Designing a nanobody against a Longimicrobium TIGR03067 protein

The target is a TIGR03067 domain-containing protein from Longimicrobium, possibly just one domain of it: MPDRASAMLRALAGNWRLDPARPELEAVFGDVALTITPGGEVLYAMRDGSAAVELHAVVVIENGRAWMDAGGGEMSPLVLTDDGFLLMDEGEAQAAFVRAR

The starting nanobody, numbered sequentially along its chain, is: QVQLQESGGGLVMTGGSLRLSCAVSGRTSAVRSVAWFRQAPGKEREFVSGMMLMFELTYSADSVKDRFTISRDKTKNTVYLQMNSLKPEDTAVYYCAASLRAIFGSNPPPEQFNYWGQGTQVTVSS

Modelled complex:
């Protein structure tokens, strides 16, 4: 039987960077890149000048919906759009990522 | 739009402990970082300890990182500063600050923080 959660994770998997066409996103989220594995592990890489940190999160799939769980409480909804954007809702803001090659 | 209320300051002896509280209200879903700053008389405001809320990533100034711990109770929208092994040079007004940006590092400048509390006095005596 096909596993819908595994199919969703494979669709999310890859390397992502904030959409360069929307420079205002970096002012809110920082210089962020994501690496998502087919197993649902997320490496959240963040830079601010010479400072850098790599943080770990996981993808949670529930009822056909995806979330990023960073461990700080509320999970962030993840949506993969038909035109190839990964959207992450964080509080009152939404990050938009494109695939990084 | 974001309001911050500090509490828990007071007089304490050298070597003692104190816990400060910062209650965050208003547009709390817009807040991405909370930090503590302090200002001693005749000195500039300096960074103490902060948290990037999404990951609860904590960061502290080198001078306090082995004595002060920042923590959070998100059910109460409250951030705490536990101060241990207090010294006279820790005497200052302590301010809670909030930012709409994701901030980390050992010395973020106060200009990155949009909202400030009124401060609470901490006095460490010999």
């Amino acid at each position: 039987m096909p596993d819908r959660a595994s199919a969703m994770l494979r669709a999310l998997a890859g390397n992502w960077r904030l959409d360069p066409a929307r420079p205002e996103l970096e002012a809110v989220f920082g210089d962020v890149a994501l690496t998502i594995t087919p197993g649902g592990e997320v490496l959240y890489a963040m830079r601010d000048g010479s400072a850098a940190v790599e943080l770990h999160a996981v993808v949670v799939i529930e009822n056909g919906r995806a979330w990023m769980d960073a461990g700080g409480g509320e999970m962030s909804p993840l949506v993969l759009t038909d035109d190839g954007f990964l959207l992450m809702d964080e509080g009152e803001a939404q990050a938009a990522f494109v695939r990084a090659r | 739009q974001v309001q911050l209320q500090e509490s828990g300051g007071g007089l304490v002896m050298t070597g003692g402990s104190l816990r400060l509280s910062c209650a965050v209200s208003g547009r709390t879903s817009a807040v991405r970082s909370v930090a503590w700053f302090r200002q001693a008389p005749g000195k500039e405001r300096e960074f103490v300890s902060g948290m990037m809320l999404m990951f609860e990533l904590t960061y502290s100034a080198d001078s306090v990182k082995d004595r002060f711990t920042i923590s959070r109770d998100k059910t109460k929208n409250t951030v705490y500063l536990q101060m241990n092994s207090l010294k006279p040079e820790d005497t200052a007004v302590y301010y809670c600050a909030a930012s709409l940006r994701a901030i980390f590092g050992s010395n973020p400048p106060p200009e990155q923080f949009n909202y400030w509390g009124q401060g609470t006095q901490v006095t460490v005596s010999s």

All structures and binding effects described here come from computation, and none is an experimental measurement.

The first variant carries R27T, S29I, M52L and F104L, and is predicted to bind far more weakly than its parent, the starting design. In the parent, binder Arg27 forms a salt bridge with target Glu92, and binder Ser29 hydrogen-bonds to the same residue. Binder Met52 touches target Met46, while binder Phe104 lies along target Met46, Arg47, Asp48 and Ala51 through Val53. The mutations remove a charge, a hydroxyl and an aromatic ring at once, and the variant finds no reliable placement.

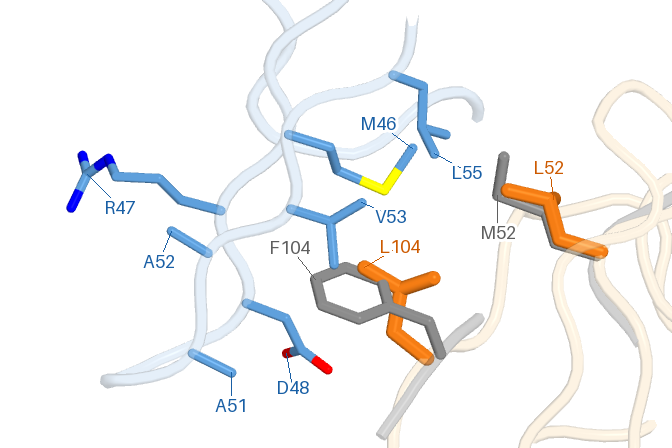
F104L and M52L near target Met46, Asp48 and Val53, with old side chains gray, new ones orange and target residues blue. The close-ups each come from a single predicted structure, whose polar contacts are dashed; the text goes by what most predictions agree on, which may be fewer bonds.

With R32S and F104Y, the nanobody is much less likely to bind, by the model. The parent's Arg32 rests against target Val28 and hydrogen-bonds to the backbone of target Glu90, a reach that serine probably lacks. Tyrosine keeps the ring at binder position 104 but adds a hydroxyl that may be awkward to bury. The complex is too uncertain to separate these explanations.

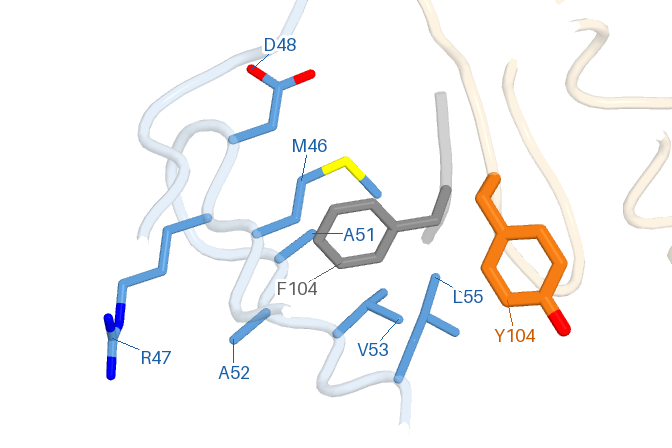
F104Y beside target Met46, Arg47, Asp48 and Val53.

R32F with F55M is expected to make a far weaker binder, with no dependable bound arrangement. The parent's Phe55, in CDR2, sits among target Tyr44, Leu55, Ala57 and Ala70, a hydrophobic patch well suited to a flat ring. Methionine is nonpolar too, but slimmer and more flexible. Phenylalanine at binder position 32, meanwhile, cannot donate arginine's hydrogen bond.

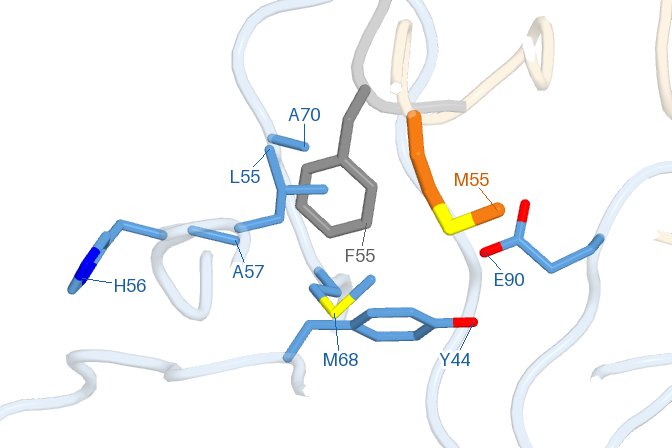
F55M among target Tyr44, Leu55, Ala57 and Ala70.

Predicted binding is also much weaker for R27Y, M54H, F55K and F104K. The parent's Met54 nestles against target Tyr44, Met68, Met88 and Glu90, and its backbone bonds to target Gly72. This variant puts a polar ring there, swaps both phenylalanines for lysines and removes the charge facing target Glu92. The model cannot settle on a complex, plausibly because burying charges against nonpolar surfaces is costly.

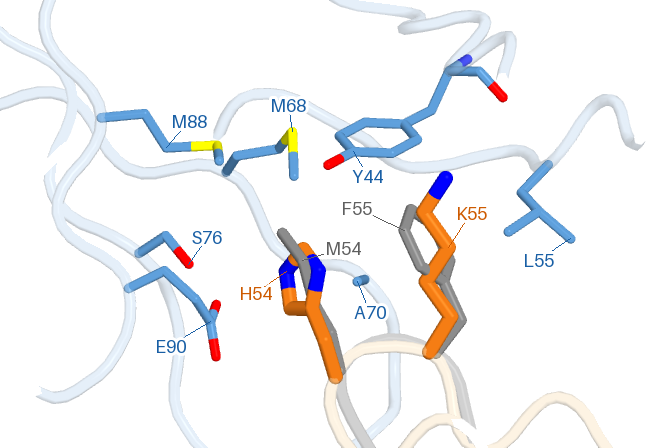
M54H and F55K, overlaid on the parent's pose, near target Tyr44, Leu55, Met68 and Met88.

The pair R32Q and L57F leaves predicted binding about the same. Binder Gln32 loses arginine's contact with target Val28 but keeps the hydrogen bond to the target Glu90 backbone, so a positive charge seems dispensable here. Binder Phe57 covers target Val53 and Leu55, just as leucine does. The starting design remains the parent.

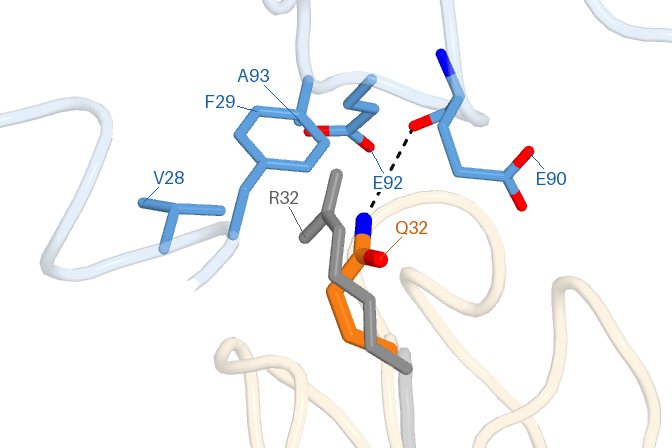
R32Q near target Val28, Phe29 and Glu90.

A variant with L53E and F55L is predicted to bind far more weakly, and its position on the target is unresolved. The parent's Leu53 only grazes target Gly72, so glutamate displaces little direct contact, though it adds a charge beside the hydrophobic part of CDR2. Leucine at binder position 55 may cover less of the target's Tyr44 patch than the ring does.

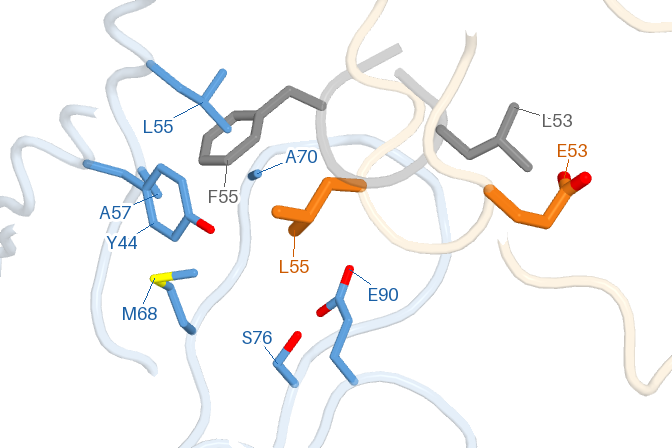
F55L and L53E near target Tyr44, Leu55, Ala57 and Ala70.

A102T and Q112R, both in CDR3, give what is expected to be a stronger binder. Binder Thr102 keeps alanine's backbone hydrogen bond with target Val28 and its contact with target Phe29, which binder Arg32 now touches too. Where binder Gln112 hardly reaches target Asp48, the longer, positive arginine forms a salt bridge. That bridge is a plausible source of the gain, although neither mutation is tried alone. This variant becomes the parent.

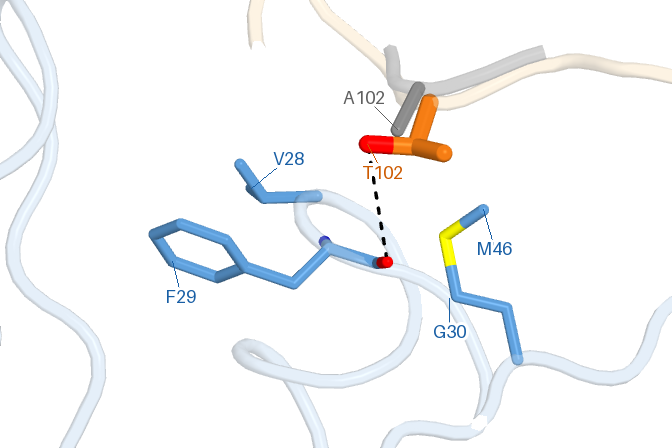
A102T beside target Val28, Phe29 and Met46.

Adding A30S, L57Y, P108Y and P109K makes predicted binding stronger again. Binder Ser30 hydrogen-bonds to target Glu92, which alanine merely touches. Binder Tyr57 spans target Val53 and Leu55, whereas leucine in this parent reaches only the latter. Binder positions 108 and 109 make no lasting target contact before or after, but replacing their prolines may let the loop adjust, since neighboring Asn107 now meets target Asp48 and bonds to its backbone.

There are losses too: binder Ser29 gives up its backbone bond with target Glu92, and binder Arg32 and Arg101 lose their packing against target Phe29 and Ala27, respectively. All four mutations are carried into the new parent.

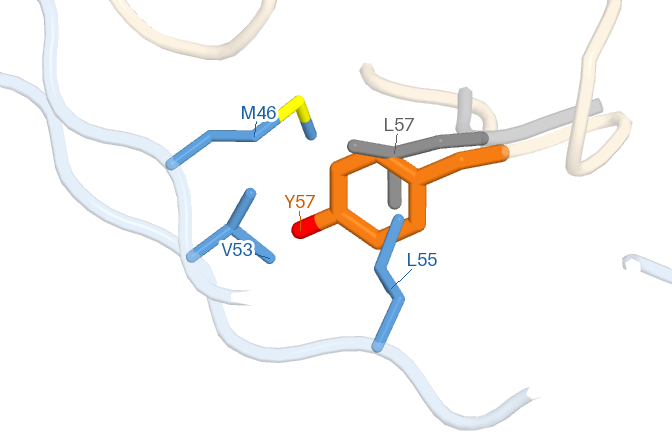
L57Y beside target Met46, Val53 and Leu55.

The combination of R27Q and F55E is much less likely to bind, by the model, which offers no trustworthy complex. Glutamine cannot keep the salt bridge from binder Arg27 to target Glu92. Glutamate would put a negative charge where the parent's Phe55 meets target Tyr44, Leu55 and Ala70, with no positive partner among them.

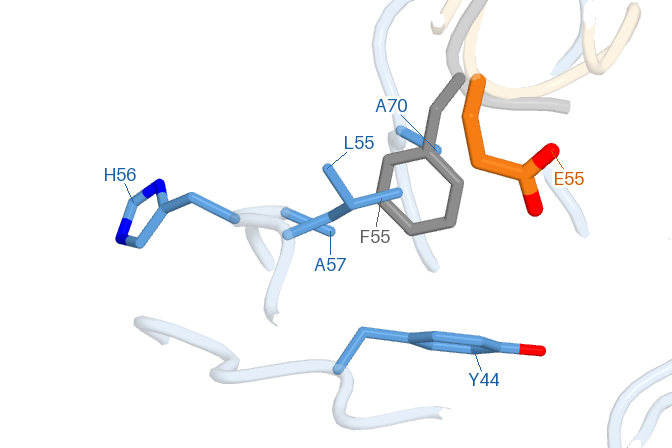
F55E, overlaid on the parent's pose, near target Tyr44, Leu55 and Ala70.

With S30R and L100W, the design is predicted to bind about as tightly as the parent. Binder Arg30 loses serine's hydrogen bond and only brushes target Glu92, despite the opposite charges. Binder Arg27 and Ser29 gain contacts around target Gly91 and Glu92, perhaps compensating. Tryptophan at binder position 100 skims target Val28 just as leucine does. Neither mutation is kept.

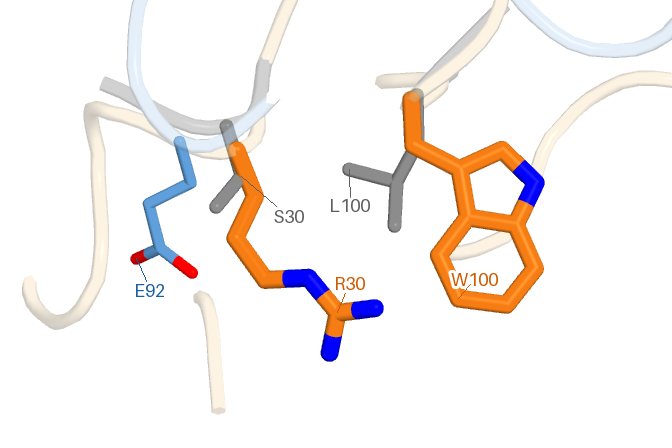
S30R and L100W, shown with target Glu92.

L53P, E56D, F104G and N107V together are expected to make a much weaker binder. Glycine removes the whole side chain that binder Phe104 lays along the target, and valine cannot make the side-chain hydrogen bonds available to binder Asn107 near target Asp48. In CDR2, proline restricts the backbone and aspartate shortens a residue that touches target Gly72. No convincing complex emerges to show which matters most.

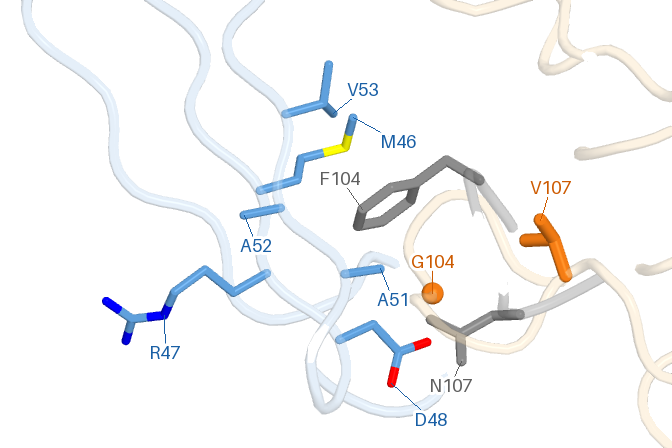
F104G and N107V, overlaid on the parent's pose, near target Met46, Asp48 and Val53.

For E56Q with R112D, predicted binding is weaker. Binder Gln56 stays against target Gly72 and adds a hydrogen bond to its backbone, and binder Asn107 gains one to target Asp48. Binder Asp112, however, has no lasting contact where arginine forms a salt bridge with that aspartate. The lost charge pair probably outweighs the new bonds.

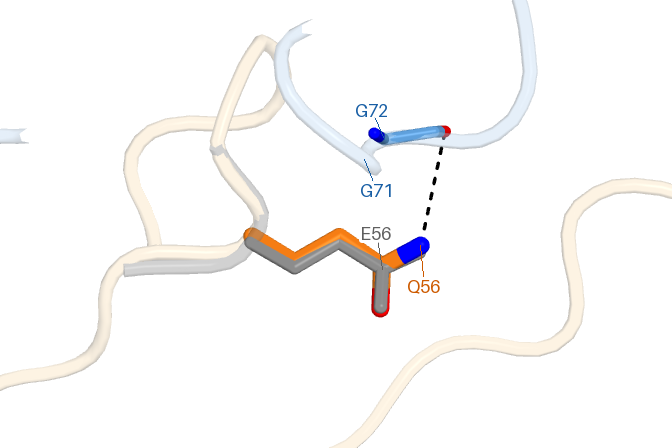
E56Q beside target Gly71 and Gly72.

A variant carrying S29G and L53V is about as likely to bind as the parent, by the model. Binder Gly29 trades serine's side-chain hydrogen bond with target Glu92 for one between the backbones, apparently an even exchange. Binder Val53, like leucine, makes only glancing contact with target Gly72. The parent stays as it is.

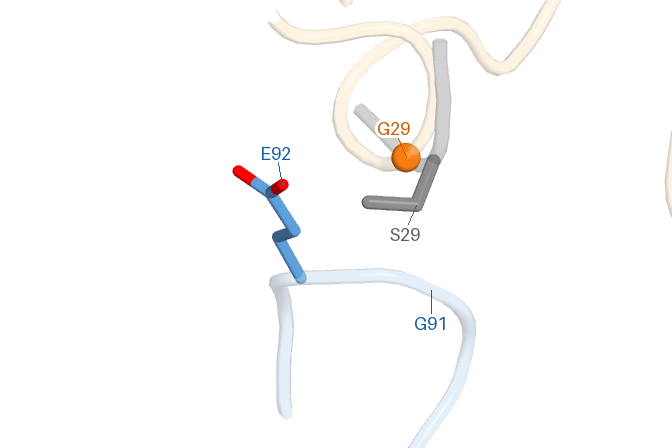
S29G beside target Gly91 and Glu92.

F55V with F104M is predicted to bind far more weakly. Binder Val55 touches target Met46 and Leu55 but leaves target Tyr44 and Ala70. Binder Met104 gains a backbone hydrogen bond to target Asp48 yet loses target Ala51 and Ala52. Binder Arg32 and Met54 also lose their bonds to the backbones of target Glu90 and Gly72, despite new binder contacts around target Val28 and Phe29. Being hydrophobic seems insufficient here, and the shape of one or both rings probably matters.

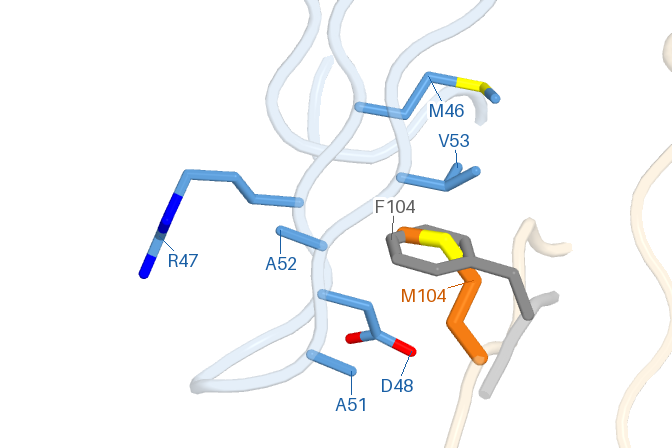
F104M against target Met46, Arg47, Asp48 and Val53.

Predicted binding is much weaker with R27A, R32D, L100Y and F104L. Binder Ala27 cannot reach target Glu92, and binder Ser30 loses its bond there too. Arg32, which in this parent also forms a salt bridge with target Glu90, becomes an aspartate that sets like charges close together. Binder Leu104 keeps most of the ring's contacts, losing target Arg47 while bonding to target Asp48 through its backbone, and binder Tyr100 stays peripheral. The changed charges in CDR1 may therefore explain much of the drop.

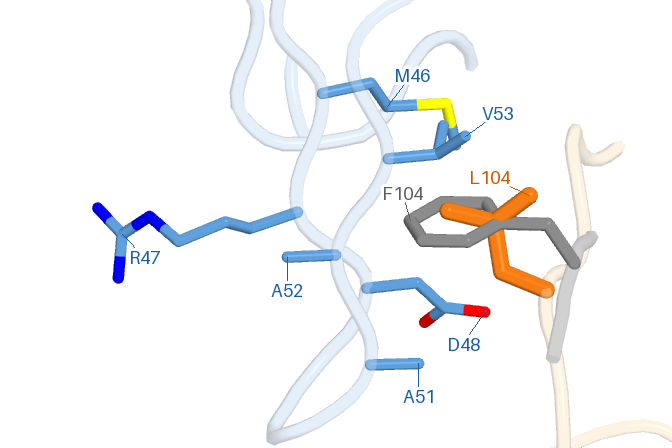
F104L against target Met46, Asp48, Ala51 and Val53.

The pair S30A and N107D is expected to be a weaker binder. Binder Ala30 touches target Glu92 without a hydrogen bond, and binder Asp107 replaces asparagine's bond to the target Asp48 backbone with a close approach of negative charges. Repulsion may unsettle the whole loop, since binder Arg112 loses its salt bridge and binder Phe104 slips off target Ala51 and Ala52.

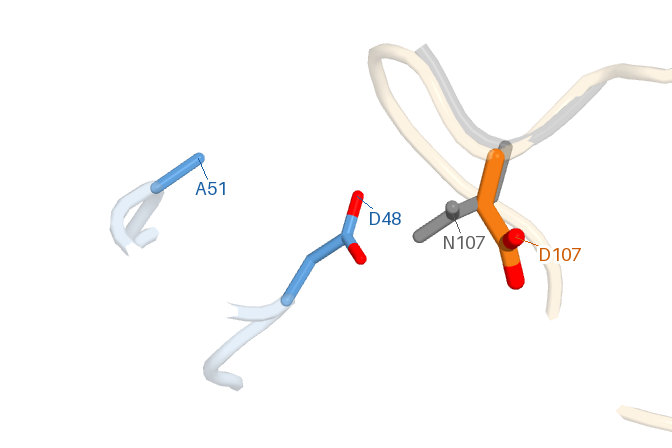
N107D near target Asp48 and Ala51.

With M54R, F55M, E56T and N107R, the nanobody is far less likely to bind, by the model. Several new contacts look attractive: binder Arg54 pairs with target Glu74 and Ser76, binder Thr56 bonds to the backbones of target Ala70 and Gly71, and binder Arg107 forms a salt bridge with target Asp48. Binder Met55 keeps the ring's neighbors and adds target Met46.

However, Met54's packing against target Tyr44, Ala70 and Met88 is gone, as are the bonds from binder residues 54 and 72 to target Gly72 and from binder Arg32 to the target Glu90 backbone. New polar contacts apparently do not make up for these losses.

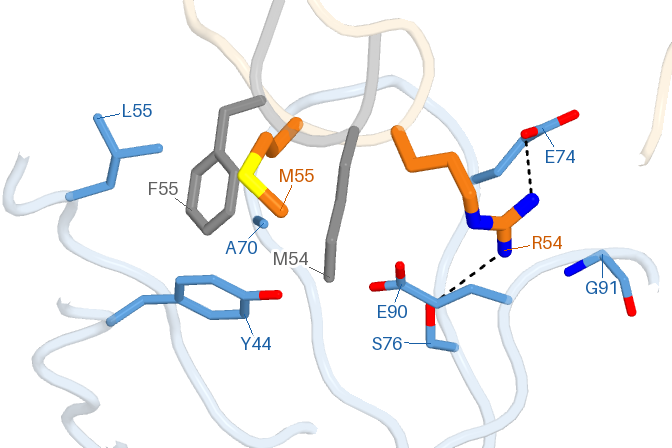
M54R and F55M near target Tyr44, Leu55, Glu74 and Ser76.

R27Y with F55I is predicted to bind much more weakly, and the model cannot place it with confidence. Tyrosine removes the binder's charge opposite target Glu92, while branched isoleucine may fit poorly where the parent's flat ring meets target Tyr44, Leu55 and Ala70.

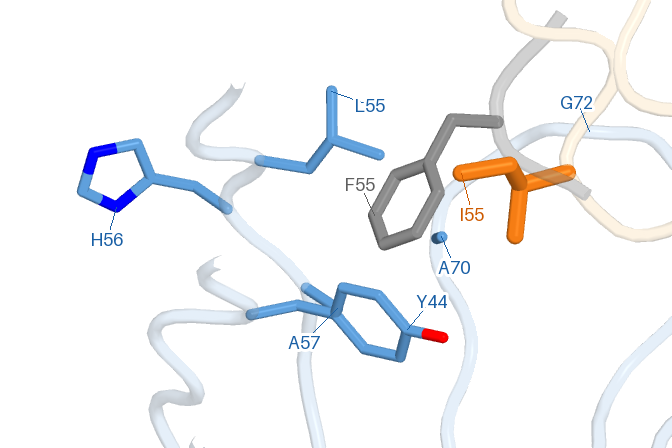
F55I among target Tyr44, Leu55, Ala57 and Ala70.

The best design overall carries A30S, L57Y, A102T, P108Y, P109K and Q112R. It has a confidently modelled interface and is predicted to bind far more tightly than the starting nanobody. Its sequence is: QVQLQESGGGLVMTGGSLRLSCAVSGRTSSVRSVAWFRQAPGKEREFVSGMMLMFEYTYSADSVKDRFTISRDKTKNTVYLQMNSLKPEDTAVYYCAASLRTIFGSNYKPERFNYWGQGTQVTVSS

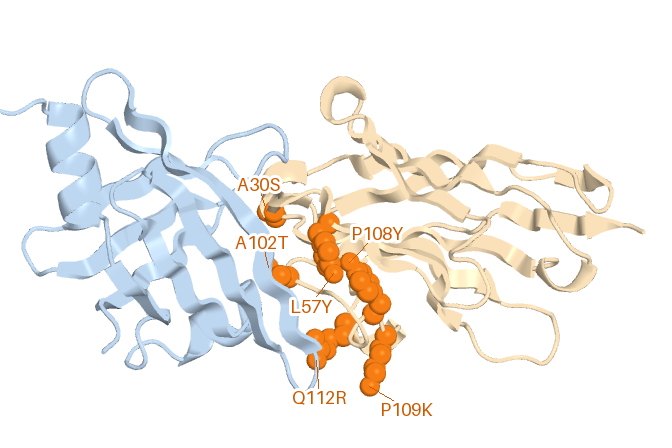
The final complex, with the target pale blue, the binder pale orange and side chains that differ from the start as orange spheres.

The predictions favor a hydrophobic center built from binder Met54 and Phe55 against the target's Tyr44 patch, with binder Phe104 along target Met46 to Val53. Every variant that replaces either phenylalanine has much weaker predicted binding, though always alongside other mutations. Binder position 57 accepts leucine or an aromatic ring over target Val53 and Leu55, with tyrosine in the best design.

Around that center, the predictions favor positive charges and hydrogen-bond donors facing the target's acidic residues: binder Arg27 and Ser30 at Glu92, arginine or glutamine at binder position 32 for Glu90, and binder Asn107 and Arg112 at Asp48. Arg27 is only ever replaced together with a phenylalanine, so its own importance is less certain. Backbone bonds from binder Met54 to target Gly72 and from binder Thr102 to target Val28 complete the fit, while binder positions 29, 30, 53 and 100 tolerate some change. The predictions argue against negative charges near target Asp48 or Glu90, and against trading the central hydrophobic side chains for smaller or charged ones.